# Mutating a nanobody against ribosomal protein uS8

The target is small ribosomal subunit protein uS8 from the PVC group.

Target sequence: MSLSDPIADLLTRIRNAKSARHRFVVFRPSKVKLAVIKVLQENGFVGECLVNEEKREARLFLKYANGREPVLKGLKRMSSPSARQYVGYLEIPIVYGGMGVAIVSTSKGIRDGKAARRDRLGGELLCVVW

Starting nanobody, numbered sequentially along the chain: QVQLVESGGGLVQTGDSLRLSCAASGRTISNFNMGWFRQAPGKERELVAAIIGSGGITYYADFAKGRFTISRDNAKNMLYLRMSSLKPEDTAVYYCAAQAPDPYVFYQPQIDYWGQGTQVTVSS

The predicted pose of the binder on its target:
Amino acid sequence: MSLSDPIADLLTRIRNAKSARHRFVVFRPSKVKLAVIKVLQENGFVGECLVNEEKREARLFLKYANGREPVLKGLKRMSSPSARQYVGYLEIPIVYGGMGVAIVSTSKGIRDGKAARRDRLGGELLCVVW
Amino acid sequence: QVQLVESGGGLVQTGDSLRLSCAASGRTISNFNMGWFRQAPGKERELVAAIIGSGGITYYADFAKGRFTISRDNAKNMLYLRMSSLKPEDTAVYYCAAQAPDPYVFYQPQIDYWGQGTQVTVSS
């Protein structure tokens, strides 16, 4: 499948799988997608990500609390190919009153908003999650 | 259309307290996200504190935590910033800001209305 916004596709797959309460979501891995997922993992939103390089396929395990409530409550694509959004480190958004996370593509790699602000790095605001 | 007018700035000494006020007029904004930003000479504007929606959920920049308190009075269309333990590095123009309701995202590029600013100067 040829996509104009692979990050939006990943977020949609995660959103759909979360809404259906699936154990994991299947996607085609890429460096950018895996870097976004690493930020989600470091912030406790999702579980393990298992990559099958031979099949060019990955499985991202979702987290649920209290039996069935998704830990990852929502995701929003901010920058898109048709409307890029860039922020300085002081402009990185507050997400869900501080309980959520911004994900920013910086010159030093993909970071969550707290890390980007701490390191005084701005960049492309890829998405926000909560 | 909304107009925001800040007041309460001034010259104070290190360690003093100061309360900033922001009066909103034009329309009811009780469900808007509101915030205080500041800009020192030669520096970029930065968030100080925010209050999300009609109240109850607040956010503070690291330098403001424990020293500043944001609050709002929806009946009077007022936003407040109580600043205590002021330091010379708090010297800046403080701006009131309002963003149309968005429960998930609050940040400077989406601010719909800005006040003109009020100067706070903290002497050593």

Every structure and effect described here comes from computational prediction rather than measurement.

## Mutant 1

Q: The starting nanobody is the first reference. Its CDR3 residue F106 packs against target I94, and their backbones share a hydrogen bond. What happens to predicted binding in the F106L mutant?

A: It likely drops sharply. The mutant finds no reliable position on the target. Leucine can make the same backbone bond, so the loss may reflect a need for the broad, flat ring.

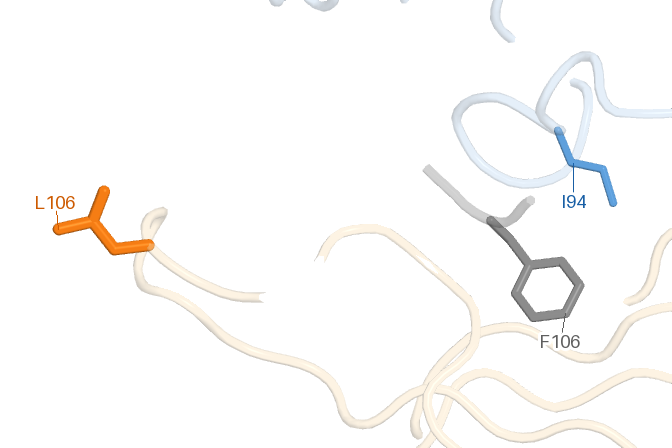
F106L, overlaid on the reference pose, beside target I94, with the old side chain gray, the new one orange and target residues blue. The close-ups each come from a single predicted structure, whose polar contacts are dashed; the discussion ignores those that don't recur across predictions.

## Mutant 2

Q: In the binder, CDR2 residue Y59 rests on target I94 and G98. CDR3 residue Y107 lies against target M78, V87, P93 and L125 and hydrogen-bonds to Q85. Do you estimate that Y59F with Y107R strengthens, weakens or preserves binding?

A: It weakens binding greatly, by this estimate, and the docking becomes uncertain. Charged arginine seems ill suited to that nonpolar patch, though removing the Y59 hydroxyl could also contribute.

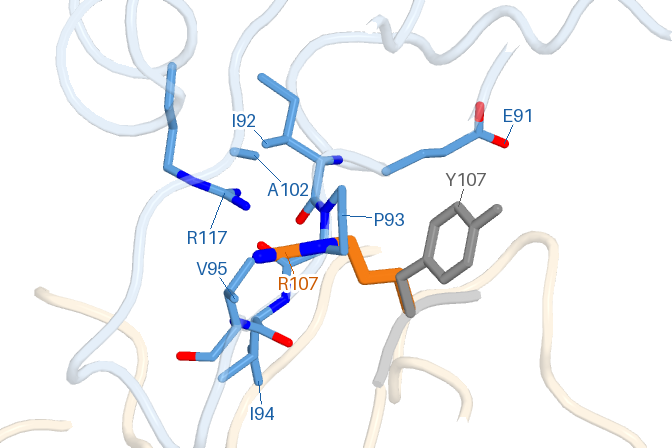
Y107R, overlaid on the reference pose, with target residues including E91, P93, I94 and R117.

## Mutant 3

Q: Binder Y104, in CDR3, packs against target Y96 and W130 and forms a backbone hydrogen bond with Y96. Binder Q108, in the same loop, only grazes target E91. Will the target be bound less tightly after Y104W and Q108K?

A: Yes, far less tightly, the prediction says. No dependable arrangement emerges. Tryptophan may crowd the target's rings, but its effect cannot be separated from the lysine's.

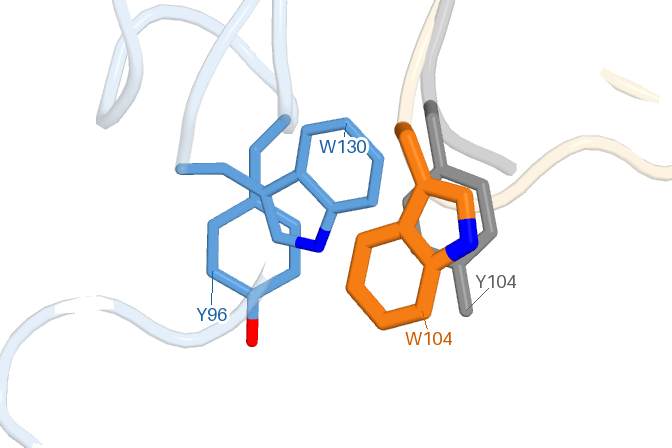
Y104W with target Y96 and W130.

## Mutant 4

Q: Binder Y59 covers target I94 and G98, part of an exposed loop. What does Y59L alone do to binding?

A: It is predicted to weaken binding severely, leaving the nanobody's placement unresolved. Glycine has no side chain, so a flat ring can lie close to its backbone. Shorter, branched leucine probably covers this surface poorly.

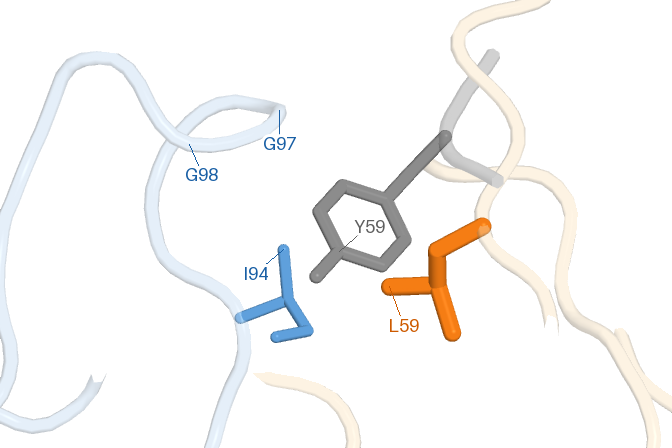
Y59L with target I94, G97 and G98.

## Mutant 5

Q: Binder Y104 sits against the aromatic side chains of target Y96 and W130. After Y104R, how well does this nanobody bind?

A: Probably much less well than before, with no trustworthy model of the complex. Arginine can stack on aromatic rings, but it is flexible and brings a positive charge near target K76. Either property might make it a poor replacement.

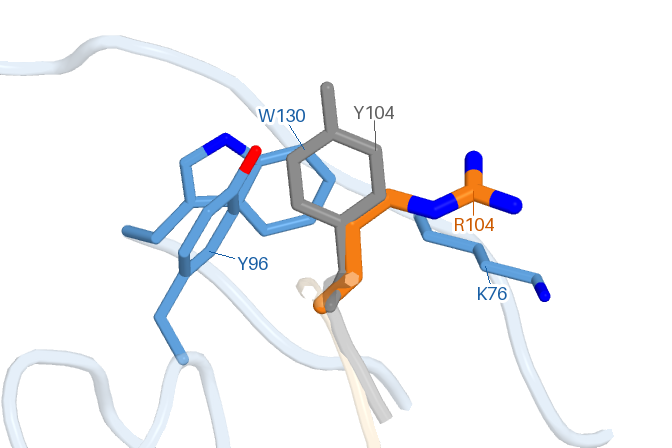
Y104R with target K76, Y96 and W130.

## Mutant 6

Q: Binder Y104 and F106 hold the target's backbone at Y96 and I94, respectively, and pack against those residues. Suppose Y104W and F106Y were present. Would the nanobody become a poorer binder?

A: Yes, a much poorer one in the prediction, which settles on no clear binding mode. Both positions stay aromatic, so aromatic character alone appears insufficient. The larger ring, the added hydroxyl or both could be responsible.

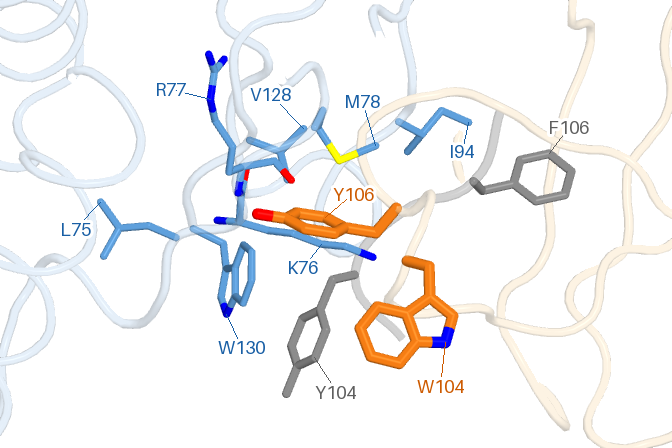
Y104W and F106Y, overlaid on the reference pose, with target residues including K76, M78, I94, V128 and W130.

## Mutant 7

Q: Binder P103, in CDR3, only brushes target Y96. What happens to binding in the P103G mutant?

A: It likely falls steeply, and the modelled complex is unreliable. So faint a contact does not explain this. Proline restricts the backbone whereas glycine frees it, so P103 may hold the neighbouring residues in their binding shape.

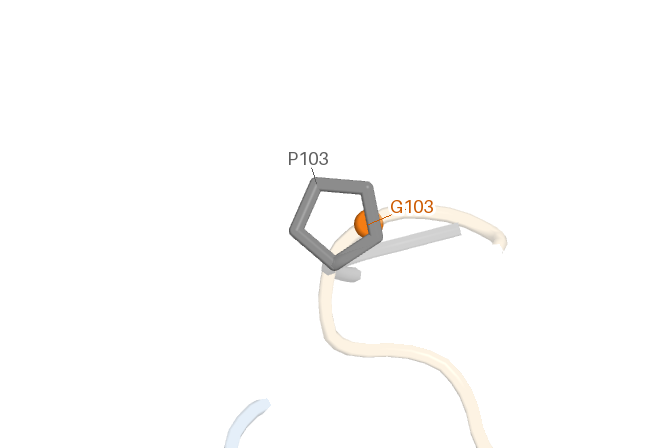
P103G, with no target residue close enough to be drawn.

## Mutant 8

Q: Binder Y59 contacts target I94 and G98, while binder Y104 contacts target Y96 and W130. What is your best estimate: does Y59F with Y104W strengthen, weaken or preserve binding?

A: It weakens binding markedly, by this estimate, and yields no convincing pose. Y104W has now appeared in poor mutants with three different partners. That makes its bulk a suspect, although Y59F is not cleared.

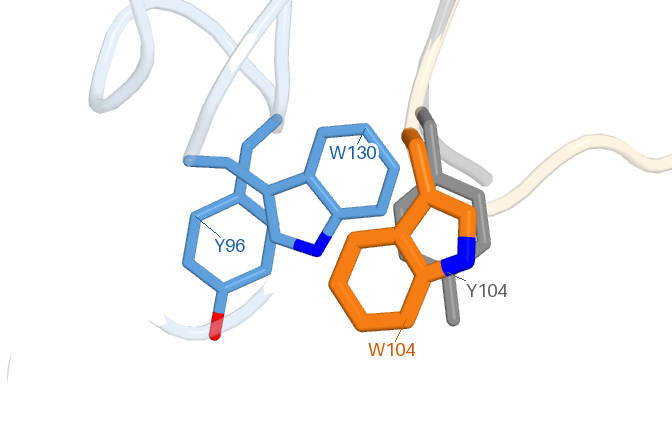
Y104W with target Y96 and W130.

## Mutant 9

Q: Binder P103 lies at the edge of the interface, scarcely meeting target Y96. Will the target be bound less tightly after P103R?

A: Yes, predicted binding is far looser, and the nanobody's position is unclear. Tiny glycine and long arginine give the same result, which suggests that the proline's backbone constraint is what matters.

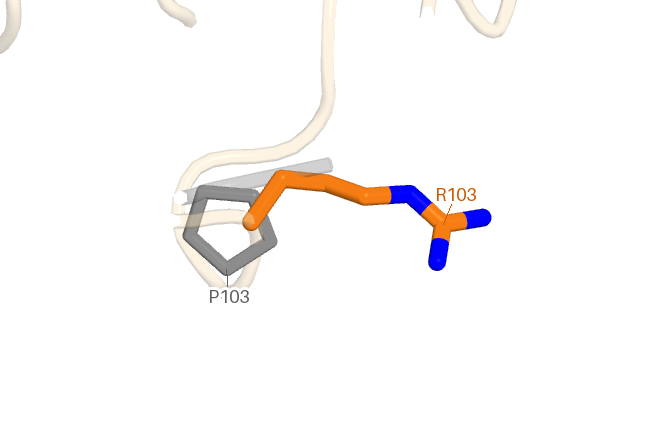
P103R, with no target residue near enough to be shown.

## Mutant 10

Q: Binder P109, further along CDR3, makes only glancing contact with target E91. What does P109R do to binding?

A: It strengthens predicted binding. R109 packs against E91, an acidic residue on a target helix, and forms a salt bridge with it. This charge pairing probably explains the gain, which comes even though binder F106 stops packing on target I94. P109R is carried forward in the new reference.

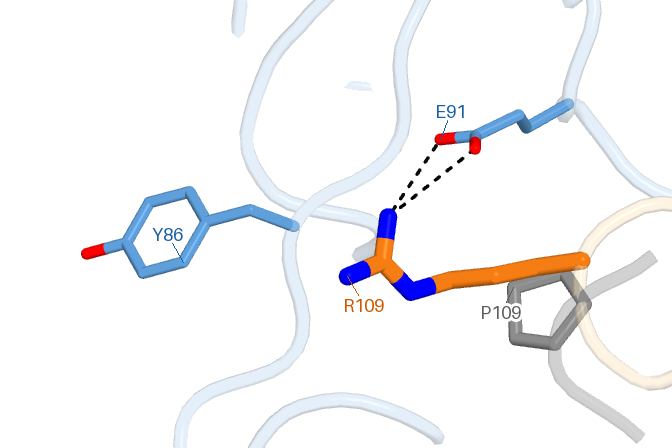
P109R with target Y86 and E91.

## Mutant 11

Q: In this reference, binder F106 retains its backbone hydrogen bond to target I94. After F106I, how well does the nanobody bind?

A: Probably far less well than before, and it cannot be placed with confidence. A backbone contact alone does not explain why the side chain matters. As with leucine, losing the ring may disturb the shape of CDR3.

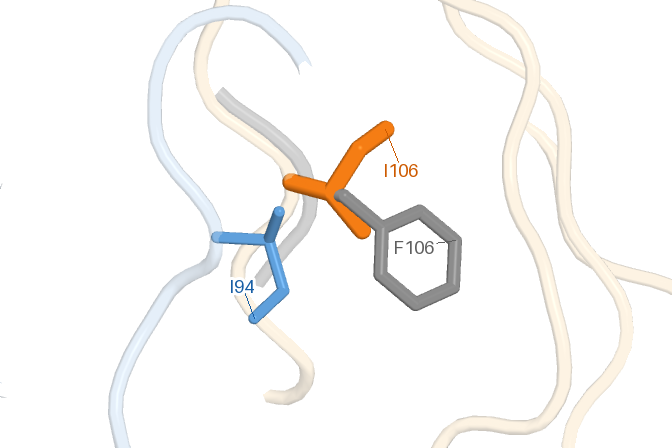
F106I with target I94.

## Mutant 12

Q: Binder Y59 now rests on target I94 and G97, and binder Y104 still engages target Y96 and W130. Suppose Y59R and Y104K were present. Would the nanobody become a poorer binder?

A: Yes, it is expected to be far poorer, with no credible docking. Flexible, charged side chains probably cannot reproduce the rings' packing on these largely nonpolar surfaces. Each mutation's share is unknown.

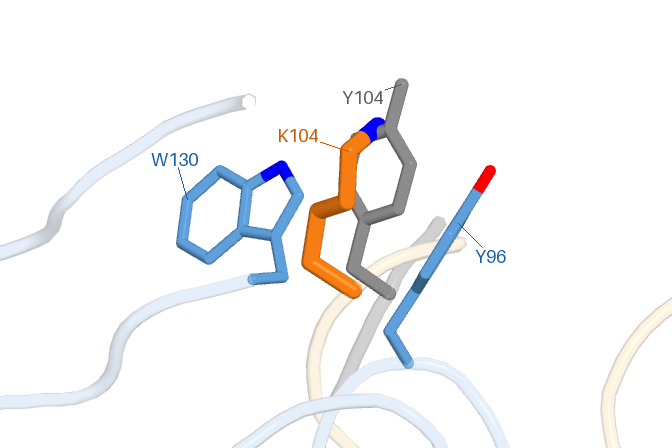
Y104K with target Y96 and W130.

## Mutant 13

Q: Binder I57, in CDR2, packs against target Y96, and binder F106 hydrogen-bonds to the backbone of target I94. What happens to binding with I57Q and F106W?

A: It likely goes down a long way, and the complex is poorly defined. Polar glutamine may give up a hydrophobic contact, tryptophan may be too large for its site, or both.

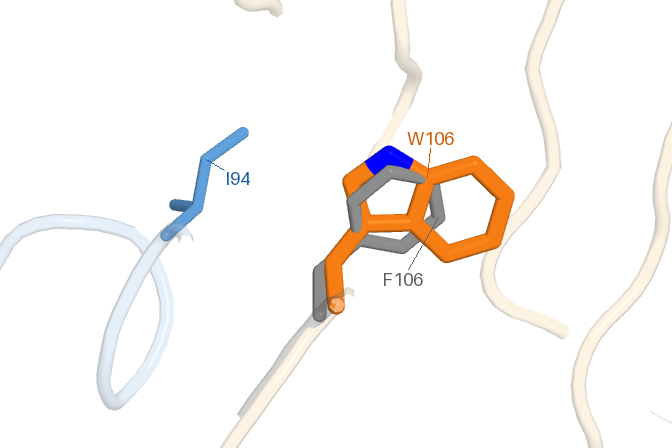
F106W with target I94.

## Mutant 14

Q: Binder Y59 lies on target I94 and G97, and binder F106 pairs with the backbone of I94. Would you estimate that Y59F with F106Y strengthens, weakens or preserves binding?

A: It weakens binding heavily, by this estimate, and no firm pose results. One ring merely loses a hydroxyl and the other gains one. The known contacts do not account for such sensitivity or show which mutation is responsible.

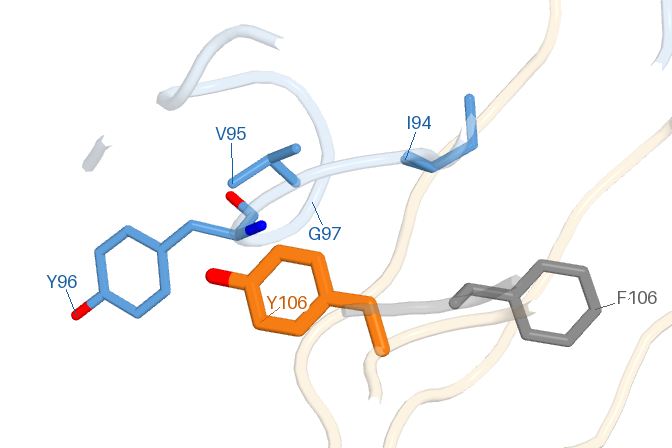
F106Y, overlaid on the reference pose, with target I94, V95, Y96 and G97.

## Mutant 15

Q: Binder R109 packs against target E91 and forms a salt bridge with it. Will the target be bound less tightly after R109Y?

A: Yes, much less tightly, as modelled. Y109 still packs against E91 and hydrogen-bonds to it, but a neutral side chain cannot form the salt bridge. With proline also inferior to arginine, positive charge appears to be the valuable feature.

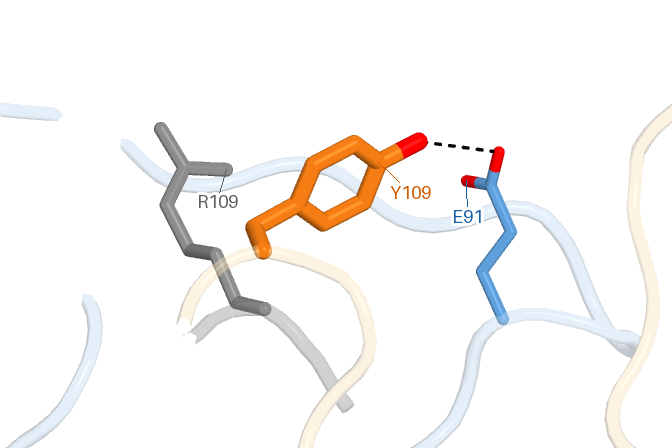
R109Y with target E91, with the reference binder overlaid on the new pose.

## Mutant 16

Q: Binder V105, in CDR3, now only skims target P93, I94 and V128, while binder R109 pairs with target E91. What do V105I and R109P together do to binding?

A: They weaken predicted binding substantially. I105 packs against target K76 and V128, but P109 makes no consistent contact, and binder D102 loses its salt bridge to K76. Giving up the E91 charge pair is a plausible cause, though V105I's effect is not isolated.

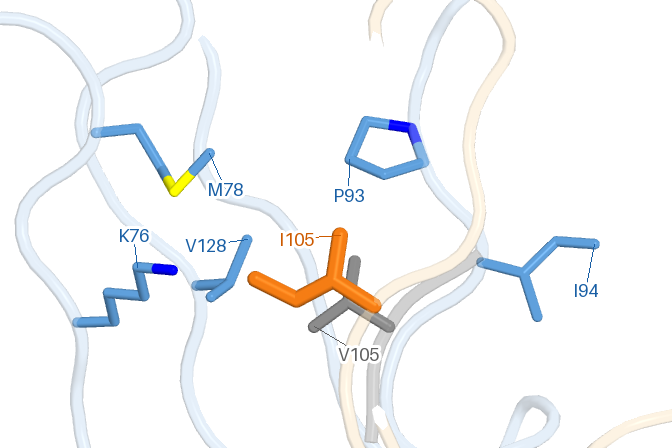
V105I with target K76, M78, P93, I94 and V128.

## Mutant 17

Q: Binder V105 lightly touches target P93, I94 and V128. In the reference, binder Y107 packs against target M78 and P93 and hydrogen-bonds to K76. After V105I and Y107W, how well does the nanobody bind?

A: Probably much better than before. I105 packs against target V128. W107 spreads across target M78, V87, P93 and L125 and hydrogen-bonds to the backbone of E91. Binder R109 gains a hydrogen bond to target Q85, while binder D102 loses its salt bridge to K76.

The larger side chains seem to fill this hydrophobic surface more fully, although neither mutation can be credited alone. Both are carried forward.

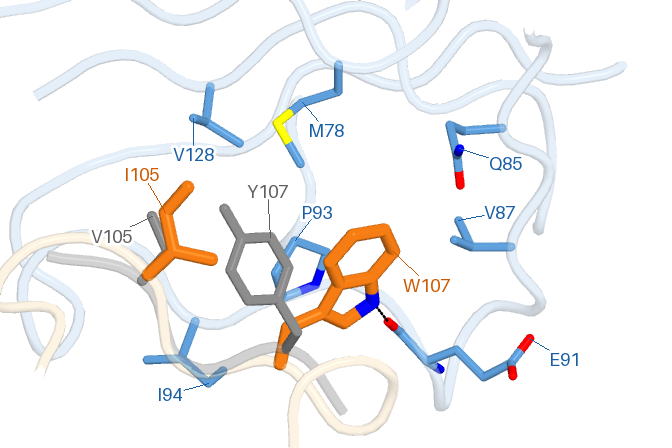
Y107W and V105I with target M78, Q85, V87, E91, P93, I94 and V128.

## The resulting design

The best design is mutant 17, which carries V105I, Y107W and P109R. Its interface is modelled with confidence, and its predicted binding is far better than the starting nanobody's.

Final sequence: QVQLVESGGGLVQTGDSLRLSCAASGRTISNFNMGWFRQAPGKERELVAAIIGSGGITYYADFAKGRFTISRDNAKNMLYLRMSSLKPEDTAVYYCAAQAPDPYIFWQRQIDYWGQGTQVTVSS

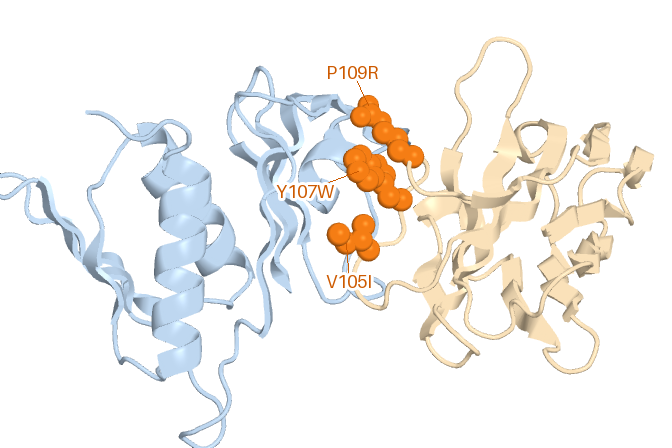
The whole final complex, with the target pale blue, the binder pale orange and the side chains that differ from the start as orange spheres.

## What this target wants from a binder

The predictions favor a CDR3 that pairs with the target's backbone at I94 and Y96, through binder F106 and Y104. They also favor keeping binder Y59 over target I94 and the nearby glycines. Binder framework residues E46 and L47 pack on target L90 and I94, respectively, but remain untested.

The favored additions are arginine at binder position 109, to pair with target E91, and larger hydrophobic side chains at 105 and 107. As a pair, isoleucine and tryptophan there cover target V128 and the patch formed by M78, V87, P93 and L125. The salt bridge from binder D102 to target K76 appears dispensable in that setting.

The predictions argue against replacing binder P103, which probably shapes the loop, removing the charge at 109, or trading the rings at 59, 104 and 106 for aliphatic or charged side chains. Even aromatic swaps at those three positions warrant caution: they appear only in combinations, but every such mutant is predicted to bind far worse.